Side-chain edits at the interface of a nanobody with an FMN reductase-like protein

The surface covered by the nanobody consisted mainly of the exposed face of the target's C-terminal helix, flanked by the end of a helix near the N terminus and by the edge of a β-strand. The target was an NADPH-dependent FMN reductase-like domain-containing protein from Oscillospiraceae, and the binder was a 123-residue VHH. All structures, and every gain, loss or lack of change described here, were computational estimates rather than measurements.

Target sequence: MGKNVLILLGSPRKEGNSHLLAKAFAEGAESAGHTVTYFDAGKGGIAGCMACGGCWKTGAPCVQKDRMQEAYPLLEQADVLVITSPLYFFDLNAQVRAVLDRFYPYGRQERTSSLHIQESVLLMTAAGVPYKFDGARATYELMVEYMKWTDRGMILADGVWDKGDIKTTGFLDQAKALGAAL

Starting nanobody: QVQLQESGGGLVQAGGSLRVSCAASGRKLSAFIVAWFRQAPGKEREFLAAMGDSGEPAYGDSVRGRFTISRDYAKNSVDLQLDGLRPEDTAVYYCAALELNSSESSSNPKLYWGQGTQVTVSS

Backbone model:
Amino acid sequence: MGKNVLILLGSPRKEGNSHLLAKAFAEGAESAGHTVTYFDAGKGGIAGCMACGGCWKTGAPCVQKDRMQEAYPLLEQADVLVITSPLYFFDLNAQVRAVLDRFYPYGRQERTSSLHIQESVLLMTAAGVPYKFDGARATYELMVEYMKWTDRGMILADGVWDKGDIKTTGFLDQAKALGAAL
Amino acid sequence: QVQLQESGGGLVQAGGSLRVSCAASGRKLSAFIVAWFRQAPGKEREFLAAMGDSGEPAYGDSVRGRFTISRDYAKNSVDLQLDGLRPEDTAVYYCAALELNSSESSSNPKLYWGQGTQVTVSS
């Protein structure tokens, strides 16, 4: 049965290493008959949660009028959430983090039934040594536990400095295999 | 650790068939996503097919309808049936196994590769 896969693209760099990783994952997922949709968090224009409480008072997920409003319908149609980000200053980059920050309405019981996401994937790239991912990994694992998602895997691609470096690694093949197995 | 060994390659005429096999030792392949790739000289490695823990197959566009992946749990192998072969299918065929995440926090999953088996299709 085909699943609706939503890929959050955190990187502001088109054709950067994390975008290539996400595309490889998508190729695998599509080969398995799944439908892939992208949301480009890297464009920016999404603020963090303001703790205003407006999501309690309306029928909408959030009252802030920004690009996150485009994301909410995609999130509510998704079966699989793929979080894709470069490692910027020890964590998920600010752009994708802002999208995740705006999941707050879904943490409330009255709105949890609007999400059908059951499975998650983390795709990240970094220059440097693998220990730099520890923070982002912990953040992702806590979200998975809280949201009760099934983690389908993490690809934490170290050692990719310049645009396209990932092409000479095995990480794209890993992503294709992982996507194909959804 | 798992060790993979491909077999079944060879020379075949266009339109013919071959069956390549990926046998594993050290671990059961049921713990892995198993994928087949190929690489012709001077070309990038190409994804062909995969079979995950659910047993549902996936195929790359260039081979869909011609190639069939199957798993044999008793032989601890994953096979790829190559039908309707064309000269452009000539390549080294590689088996790869990606370990599925366990309940434990894990480092990066890794593909374990076989050594490859040559398939040559004459015109």
């Amino acid at each position: 049965m085909g699943k609706n896969v939503l890929i959050l693209l955190g990187s502001p760099r088109k054709e950067g290493n994390s975008h290539l990783l996400a595309k490889a994952f998508a190729e695998g997922a599509e080969s398995a008959g799944h439908t892939v949709t992208y949301f480009d968090a890297g464009k920016g224009g999404i603020a963090g949660c303001m703790a205003c409480g407006g999501c309690w008072k309306t029928g909408a997920p959030c009252v802030q009028k920004d690009r996150m409003q485009e994301a909410y319908p995609l999130l509510e149609q998704a079966d699989v959430l793929v979080i894709t980000s470069p490692l910027y200053f020890f964590d998920l980059n600010a752009q994708v983090r802002a999208v995740l920050d705006r999941f707050y309405p879904y943490g409330r019981q009255e709105r949890t039934s609007s999400l059908h996401i059951q499975e998650s994937v983390l795709l990240m790239t970094a220059a440097g040594v693998p220990y730099k991912f520890d923070g982002a990994r912990a953040t992702y694992e806590l979200m998975v536990e809280y949201m009760k998602w099934t983690d389908r895997g993490m690809i934490l691609a170290d050692g990719v400095w310049d645009k396209g470096d990932i092409k000479t690694t095995g990480f794209l093949d890993q992503a294709k295999a992982l996507g194909a197995a959804l | 650790q798992v060790q993979l060994q491909e077999s079944g390659g060879g020379l075949v005429q266009a339109g013919g068939s071959l069956r390549v096999s990926c046998a594993a030792s050290g671990r059961k392949l049921s713990a892995f996503i198993v994928a087949w790739f190929r690489q012709a000289p001077g070309k990038e490695r190409e994804f062909l097919a995969a079979m995950g823990d659910s047993g549902e197959p996936a195929y790359g566009d260039s081979v869909r309808g011609r190639f069939t992946i199957s798993r044999d749990y008793a032989k601890n192998s994953v096979d790829l049936q190559l039908d309707g072969l064309r000269p452009e299918d000539t390549a080294v065929y590689y088996c790869a196994a990606l370990e599925l995440n366990s309940s434990e926090s894990s480092s990066n999953p890794k593909l374990y590769w076989g050594q490859g088996t040559q398939v040559t299709v004459s015109s």

Residues were numbered sequentially along each chain, without an antibody numbering scheme. In the starting model, binder Ile33, Phe47 and Leu98 covered a nonpolar patch formed by target Ala177, Leu178, Ala180 and Ala181. Target Asp173 formed a salt bridge with binder Arg45 and was surrounded by binder Phe37, Leu111 and Trp113. On one flank, binder Ala58, Tyr59 and Arg64 met target Ser31. On the other, Asn108 and Pro109 of CDR3 lay along the target strand. Each candidate was made from, and compared with, the best design so far, termed the baseline.

The I33L/A58T candidate was predicted to be a far worse binder than the baseline. Ile33 in CDR1 had rested on target Ala177, Leu178 and Ala181, and Ala58 in CDR2 against target Ser31, Ala32 and Ala180. The candidate could not be placed reliably on the target. Moving a branch point at one site or adding bulk at the other may have spoiled a close fit, but the effects were not separated.

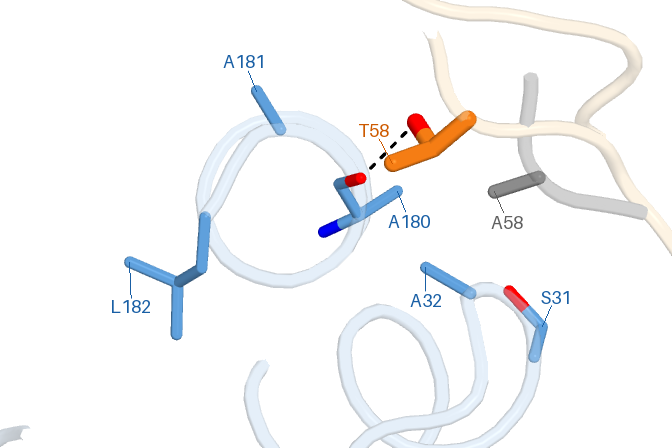
A58T beside target Ser31, Ala32 and Ala180, with the old side chain in gray, the new one in orange and target residues in blue. In every panel, a dashed line is a polar contact in that particular model; the text follows the consensus of the predictions, so the two can differ.

N101S left the predicted affinity about as it was. In CDR3, Asn101 had only grazed target Asp151, whereas serine formed a hydrogen bond to the backbone of target Met154. An exposed hydrogen bond often just replaces one to water, which may explain the lack of benefit. The edit was not kept.

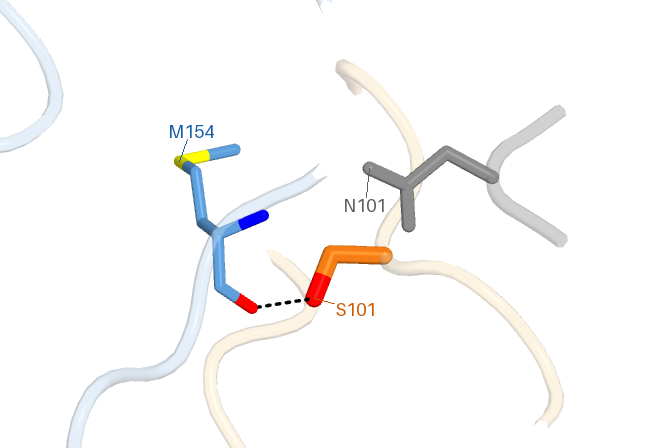
N101S near target Met154, with the old binder superposed on the new pose.

In the G52I/N108G candidate, the binder's modelled hold on the target was far weaker. Gly52 in CDR2 had been in marginal contact with target Ala181, while binder Asn108 had lain against target Leu156 and hydrogen-bonded to its backbone. No dependable complex emerged. Isoleucine may have crowded the helix, and glycine offered no side chain to the strand, so either edit could have been responsible.

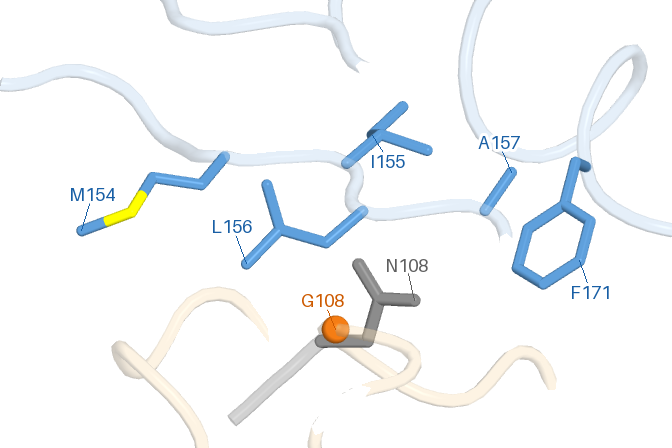
N108G beside target Met154, Ile155 and Leu156.

A35W pushed predicted binding sharply downward. Binder Ala35 had just reached target Ala177, and with tryptophan the binding mode became uncertain. The light contact evidently did not signal a large cavity, and the indole ring probably had no room against the helix.

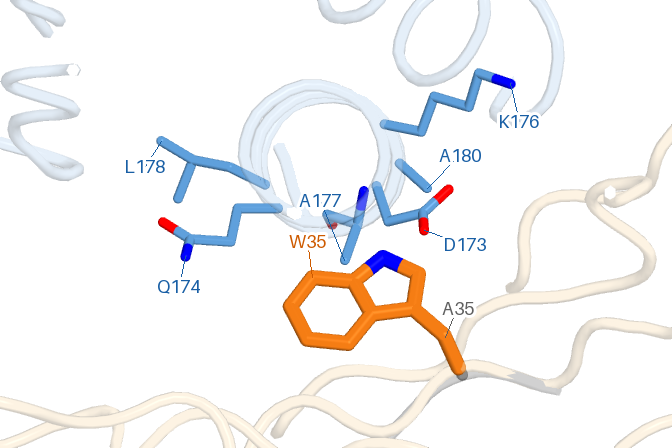
A35W facing target Asp173, Ala177 and Ala180.

The computed affinity of the L98F candidate came out behind that of the baseline. Phenylalanine at this CDR3 position kept the leucine's contacts with target Ala177 and Leu178 and also reached Gln174. Elsewhere, however, binder Ala58 lost its packing against target Ser31, as did binder Pro109 against target Met154. The larger ring may have shifted the nanobody enough to loosen both flanks.

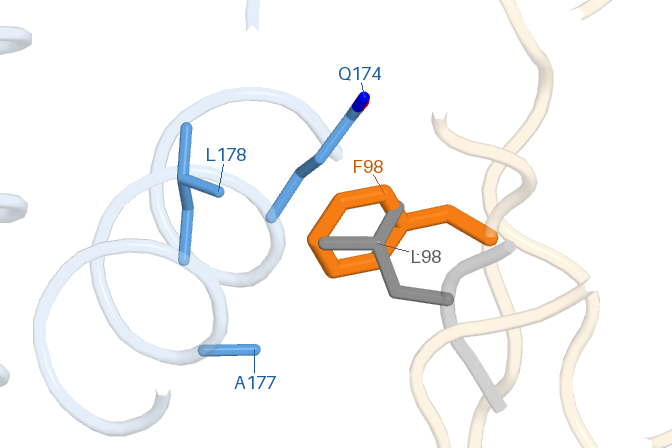
L98F against target Gln174, Ala177 and Leu178.

When A58R/S107E was introduced into the baseline, predicted binding declined steeply. Binder Ala58 had nestled where the two target helices met, and Ser107 in CDR3 had brushed target Arg137. The candidate had no well-defined position on the target. Arginine was plausibly too large for the alanine's site, and any attraction between the new glutamate and Arg137 was insufficient to rescue the pair.

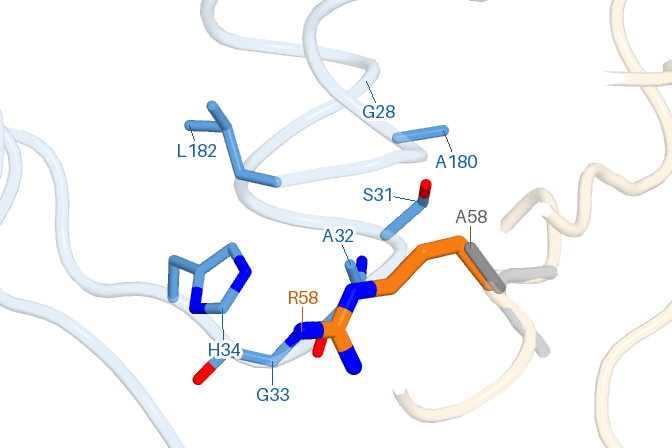
A58R among target Ser31, Ala32, His34 and Ala180.

The S106D candidate looked, in the predictions, like a worse binder than the baseline. Ser106 in CDR3 had made slight contact with target Arg137, so aspartate might have been expected to form a salt bridge. No trustworthy pose was obtained, however, and the contacts did not explain the loss.

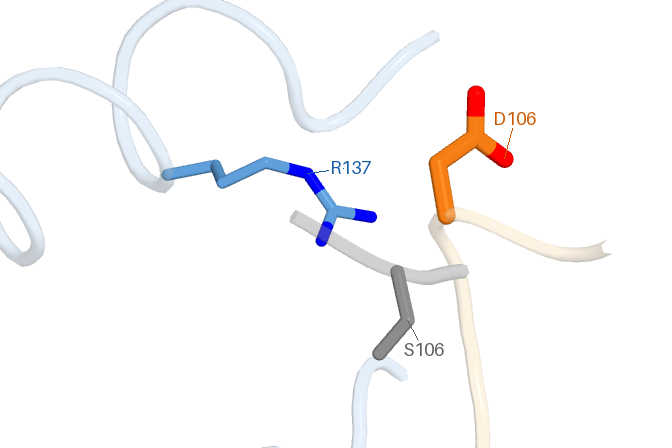
S106D near target Arg137.

A35Y/L111F greatly weakened the predicted affinity. Binder Ala35 had sat close to target Ala177, and Leu111 in CDR3 had lain across target Asp173 and Gln174. With aromatic rings at both positions, the complex could not be modelled with confidence. Crowding against the helix was a likely cause, consistent with A35W, although neither edit could be blamed individually.

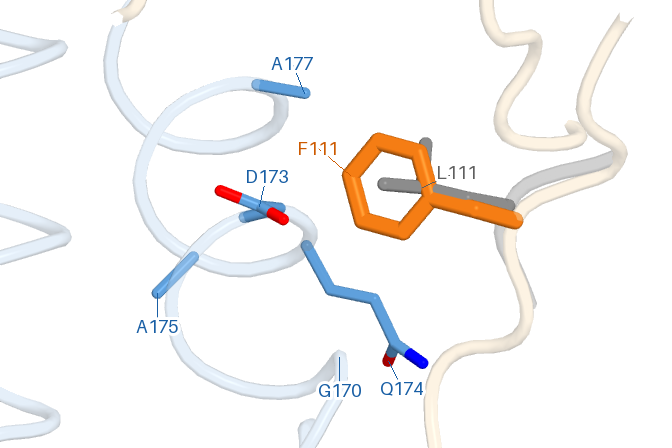
L111F beside target Asp173, Gln174 and Ala177.

In the N108G/L111I candidate, the computed hold on the target was weaker, and no reliable arrangement of the chains was found. Glycine removed the side chain that had engaged target Leu156, while isoleucine placed a β-branched residue where leucine had fitted against target Asp173 and Gln174. This shared N108G with an earlier unfavorable pair, which cast suspicion on glycine without isolating it.

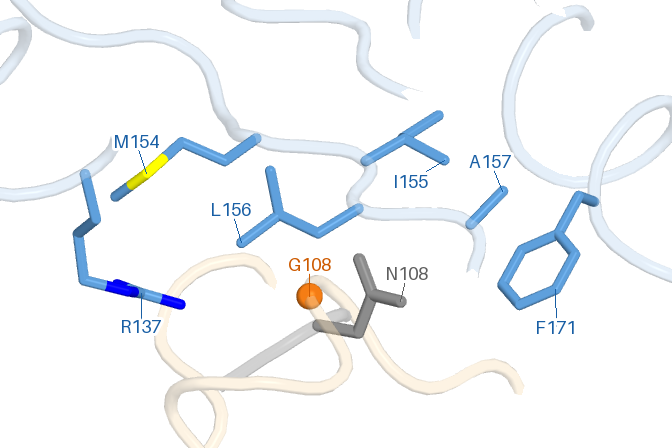
N108G with target Arg137, Ile155 and Leu156.

S107G/N108S moved predicted binding upward, and this candidate became the baseline. The contacts changed little: binder Gly107 still only skimmed target Arg137, and Ser108 kept both the packing on target Leu156 and the hydrogen bond to its backbone. Glycine may have eased the loop's conformation, or the shorter serine may have suited the strand edge. The gain could be assigned only to the pair.

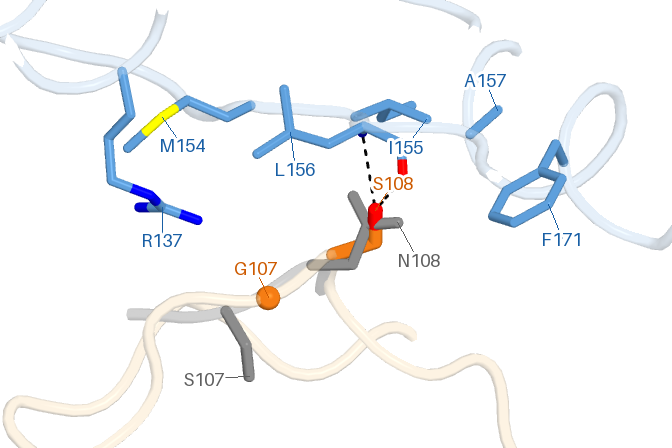
S107G/N108S near target Arg137, Met154 and Leu156.

Set against this new baseline, the predicted affinity of the S108G candidate fell far behind. Binder Ser108 had been bonded to the backbone of target Leu156, and without its side chain the nanobody had no convincing placement. This single edit suggested that position 108 needed a polar anchor, which asparagine and serine could both supply. Consecutive glycines at 107 and 108 may also have made the loop too flexible.

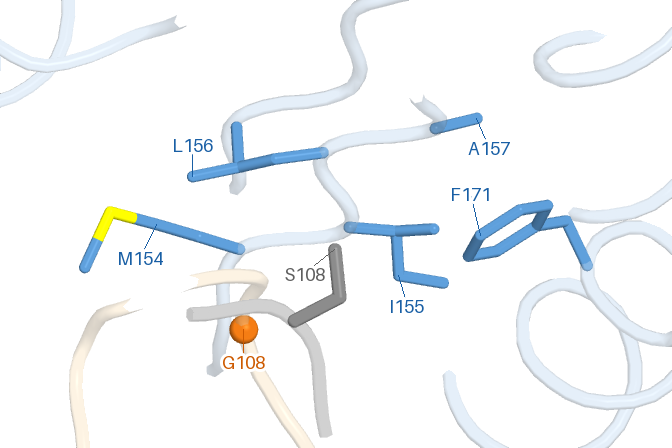
S108G beside target Ile155, Leu156 and Ala157.

When I33Q/D53K was introduced, modelled binding dropped markedly. Binder Ile33 had covered target Ala177, Leu178 and Ala181, and Asp53 in CDR2 had lain just within reach of target Arg152. The new contacts could not be established. A polar amide on the nonpolar patch and a positive charge near an arginine were both plausible penalties.

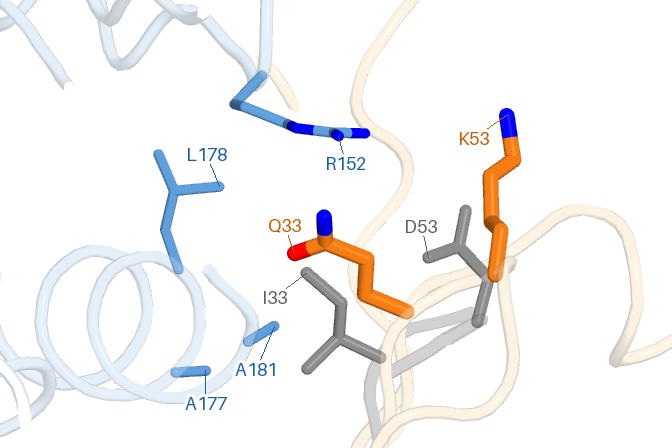
I33Q/D53K with target Arg152, Ala177, Leu178 and Ala181.

The A58T candidate was predicted to bind far less well than the baseline. The methyl group of binder Ala58 had fitted among target Ser31, Ala32 and Ala180, and threonine left the pose unresolved. The site apparently could not accept even a modestly larger, branched and more polar residue. A58T might therefore have accounted for the earlier I33L/A58T result, leaving the effect of I33L unknown.

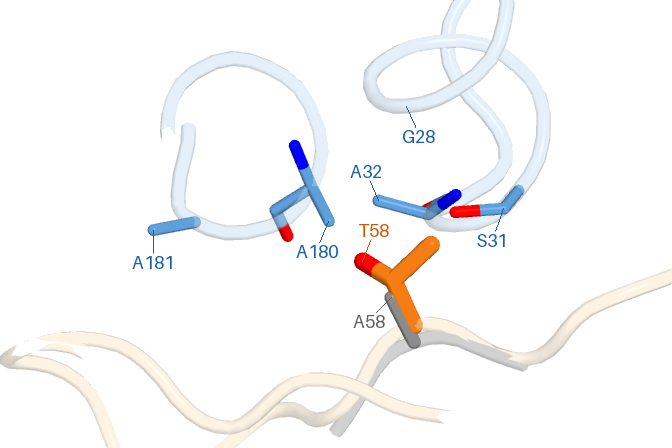
A58T among target Ser31, Ala32, Ala180 and Ala181.

Y59F left the computed affinity essentially unchanged and was not carried forward. Binder residue 59 formed a hydrogen bond with target Ser31 both before and after the edit. Because that bond joined the two backbones, the tyrosine hydroxyl was presumably dispensable.

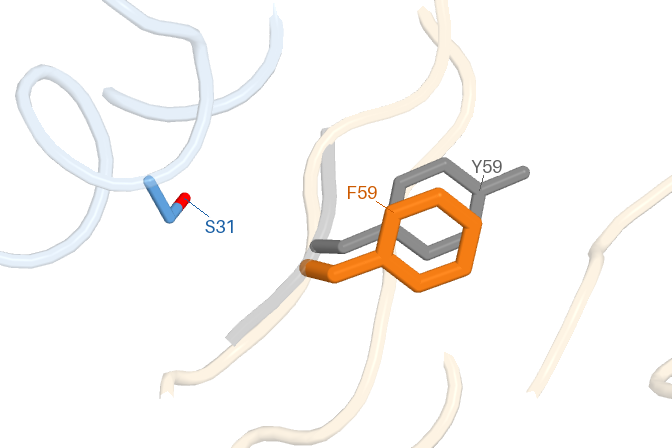
Y59F beside target Ser31.

In the S106E candidate, the predicted hold on the target was much weaker. In the baseline, the backbone of binder Ser106 now formed a hydrogen bond to target Arg137, whereas the glutamate variant gave no credible complex. Both acidic replacements had thus fared poorly despite the nearby positive charge, suggesting that local fit or loop shape mattered more than charge pairing.

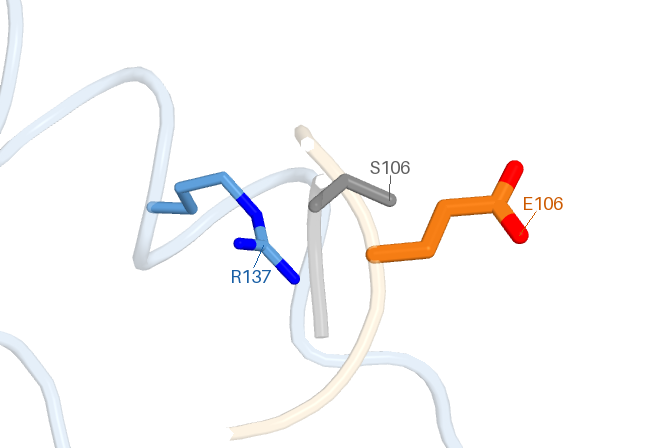
S106E near target Arg137.

L111M drove predicted binding strongly upward and joined S107G/N108S in the baseline. Binder Met111 lay against target Asp173 and Gln174, just as leucine had, so the contact partners alone did not explain the gain. An unbranched, flexible side chain may have followed the helix surface more closely. The less adaptable phenylalanine and isoleucine had appeared in unfavorable candidates, though only alongside other edits.

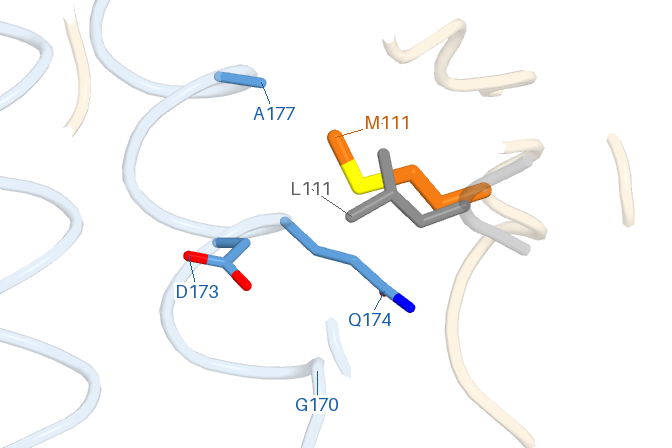
L111M against target Gly170, Asp173, Gln174 and Ala177.

The modelled affinity of the A35Y/S106F candidate came out far behind the baseline's. Binder Ala35 had again been in light contact with target Ala177, while Ser106 had rested against target Tyr131 in addition to its backbone bond to Arg137. The binding geometry became uncertain. Either ring could have caused crowding, and the result matched those of the other candidates with an aromatic residue at position 35.

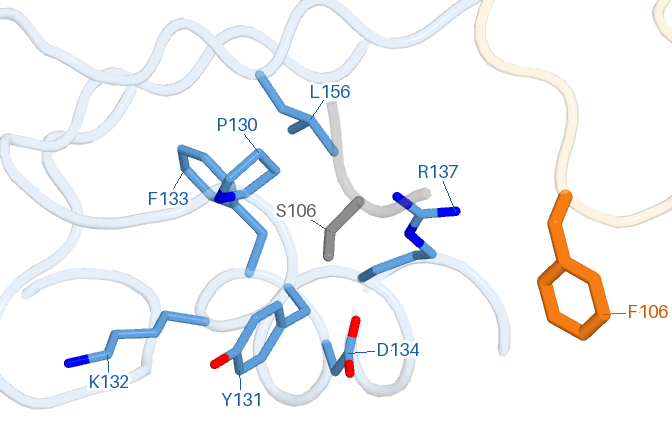
S106F among target Tyr131, Asp134 and Arg137.

When P109A was introduced into the baseline, predicted binding improved, and the edit was kept. Binder Pro109 had leaned on target Met154 and Ile155, whereas alanine formed a backbone-to-backbone hydrogen bond with Met154. Proline lacks an amide hydrogen, so its replacement probably allowed CDR3 to pair with the strand edge. Binder Ser108 also regained packing on target Leu156 that had lapsed in the baseline, although the bond between binder Tyr59 and target Ser31 was lost.

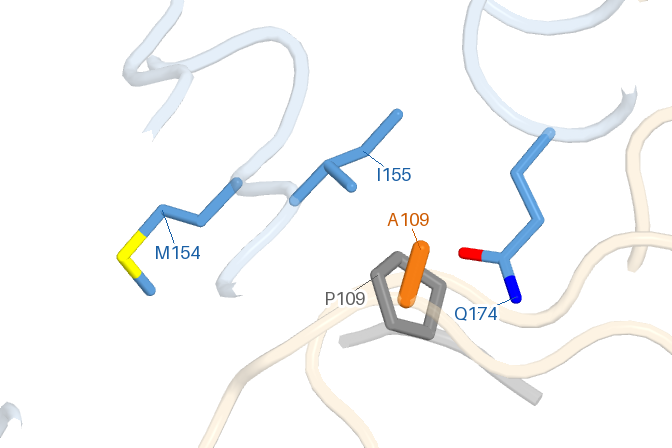
P109A beside target Met154, Ile155 and Gln174.

The best design overall carried S107G/N108S/P109A/L111M, all in CDR3. It was predicted to bind far better than the starting nanobody, and its interface was modelled with confidence.

Final nanobody: QVQLQESGGGLVQAGGSLRVSCAASGRKLSAFIVAWFRQAPGKEREFLAAMGDSGEPAYGDSVRGRFTISRDYAKNSVDLQLDGLRPEDTAVYYCAALELNSSESSGSAKMYWGQGTQVTVSS

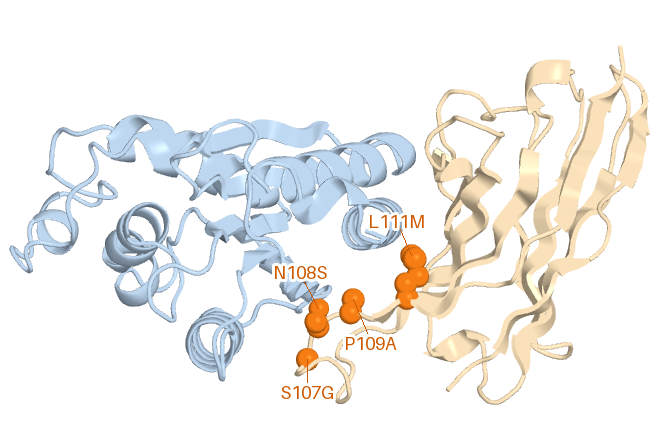
The whole final complex, with the target in pale blue, the binder in pale orange and side chains that differ from the start as orange spheres.

Taken together, the predictions favored a close, largely nonpolar fit along the target's C-terminal helix. Aliphatic Ile33 and Leu98 of the binder covered target Ala177 and Leu178, and flexible Met111 was preferred to leucine over target Asp173 and Gln174. The framework completed this surface, with Phe37, Trp113 and the Arg45 salt bridge around target Asp173, Phe47 on target Lys176 and Ala180, and Arg64 bonded to the backbone of target Ser31, although these binder residues were never varied. At the strand edge, the predictions favored small residues able to hydrogen-bond to the target backbone: Ser108, introduced together with Gly107, for target Leu156, and Ala109 for target Met154.

The predictions also favored keeping alanine at binder positions 35 and 58 and serine at 106. They argued against aromatic bulk at 35 or 98, even modest enlargement at 58, acidic residues at 106 and glycine at 108, and, less certainly, against a polar residue at 33.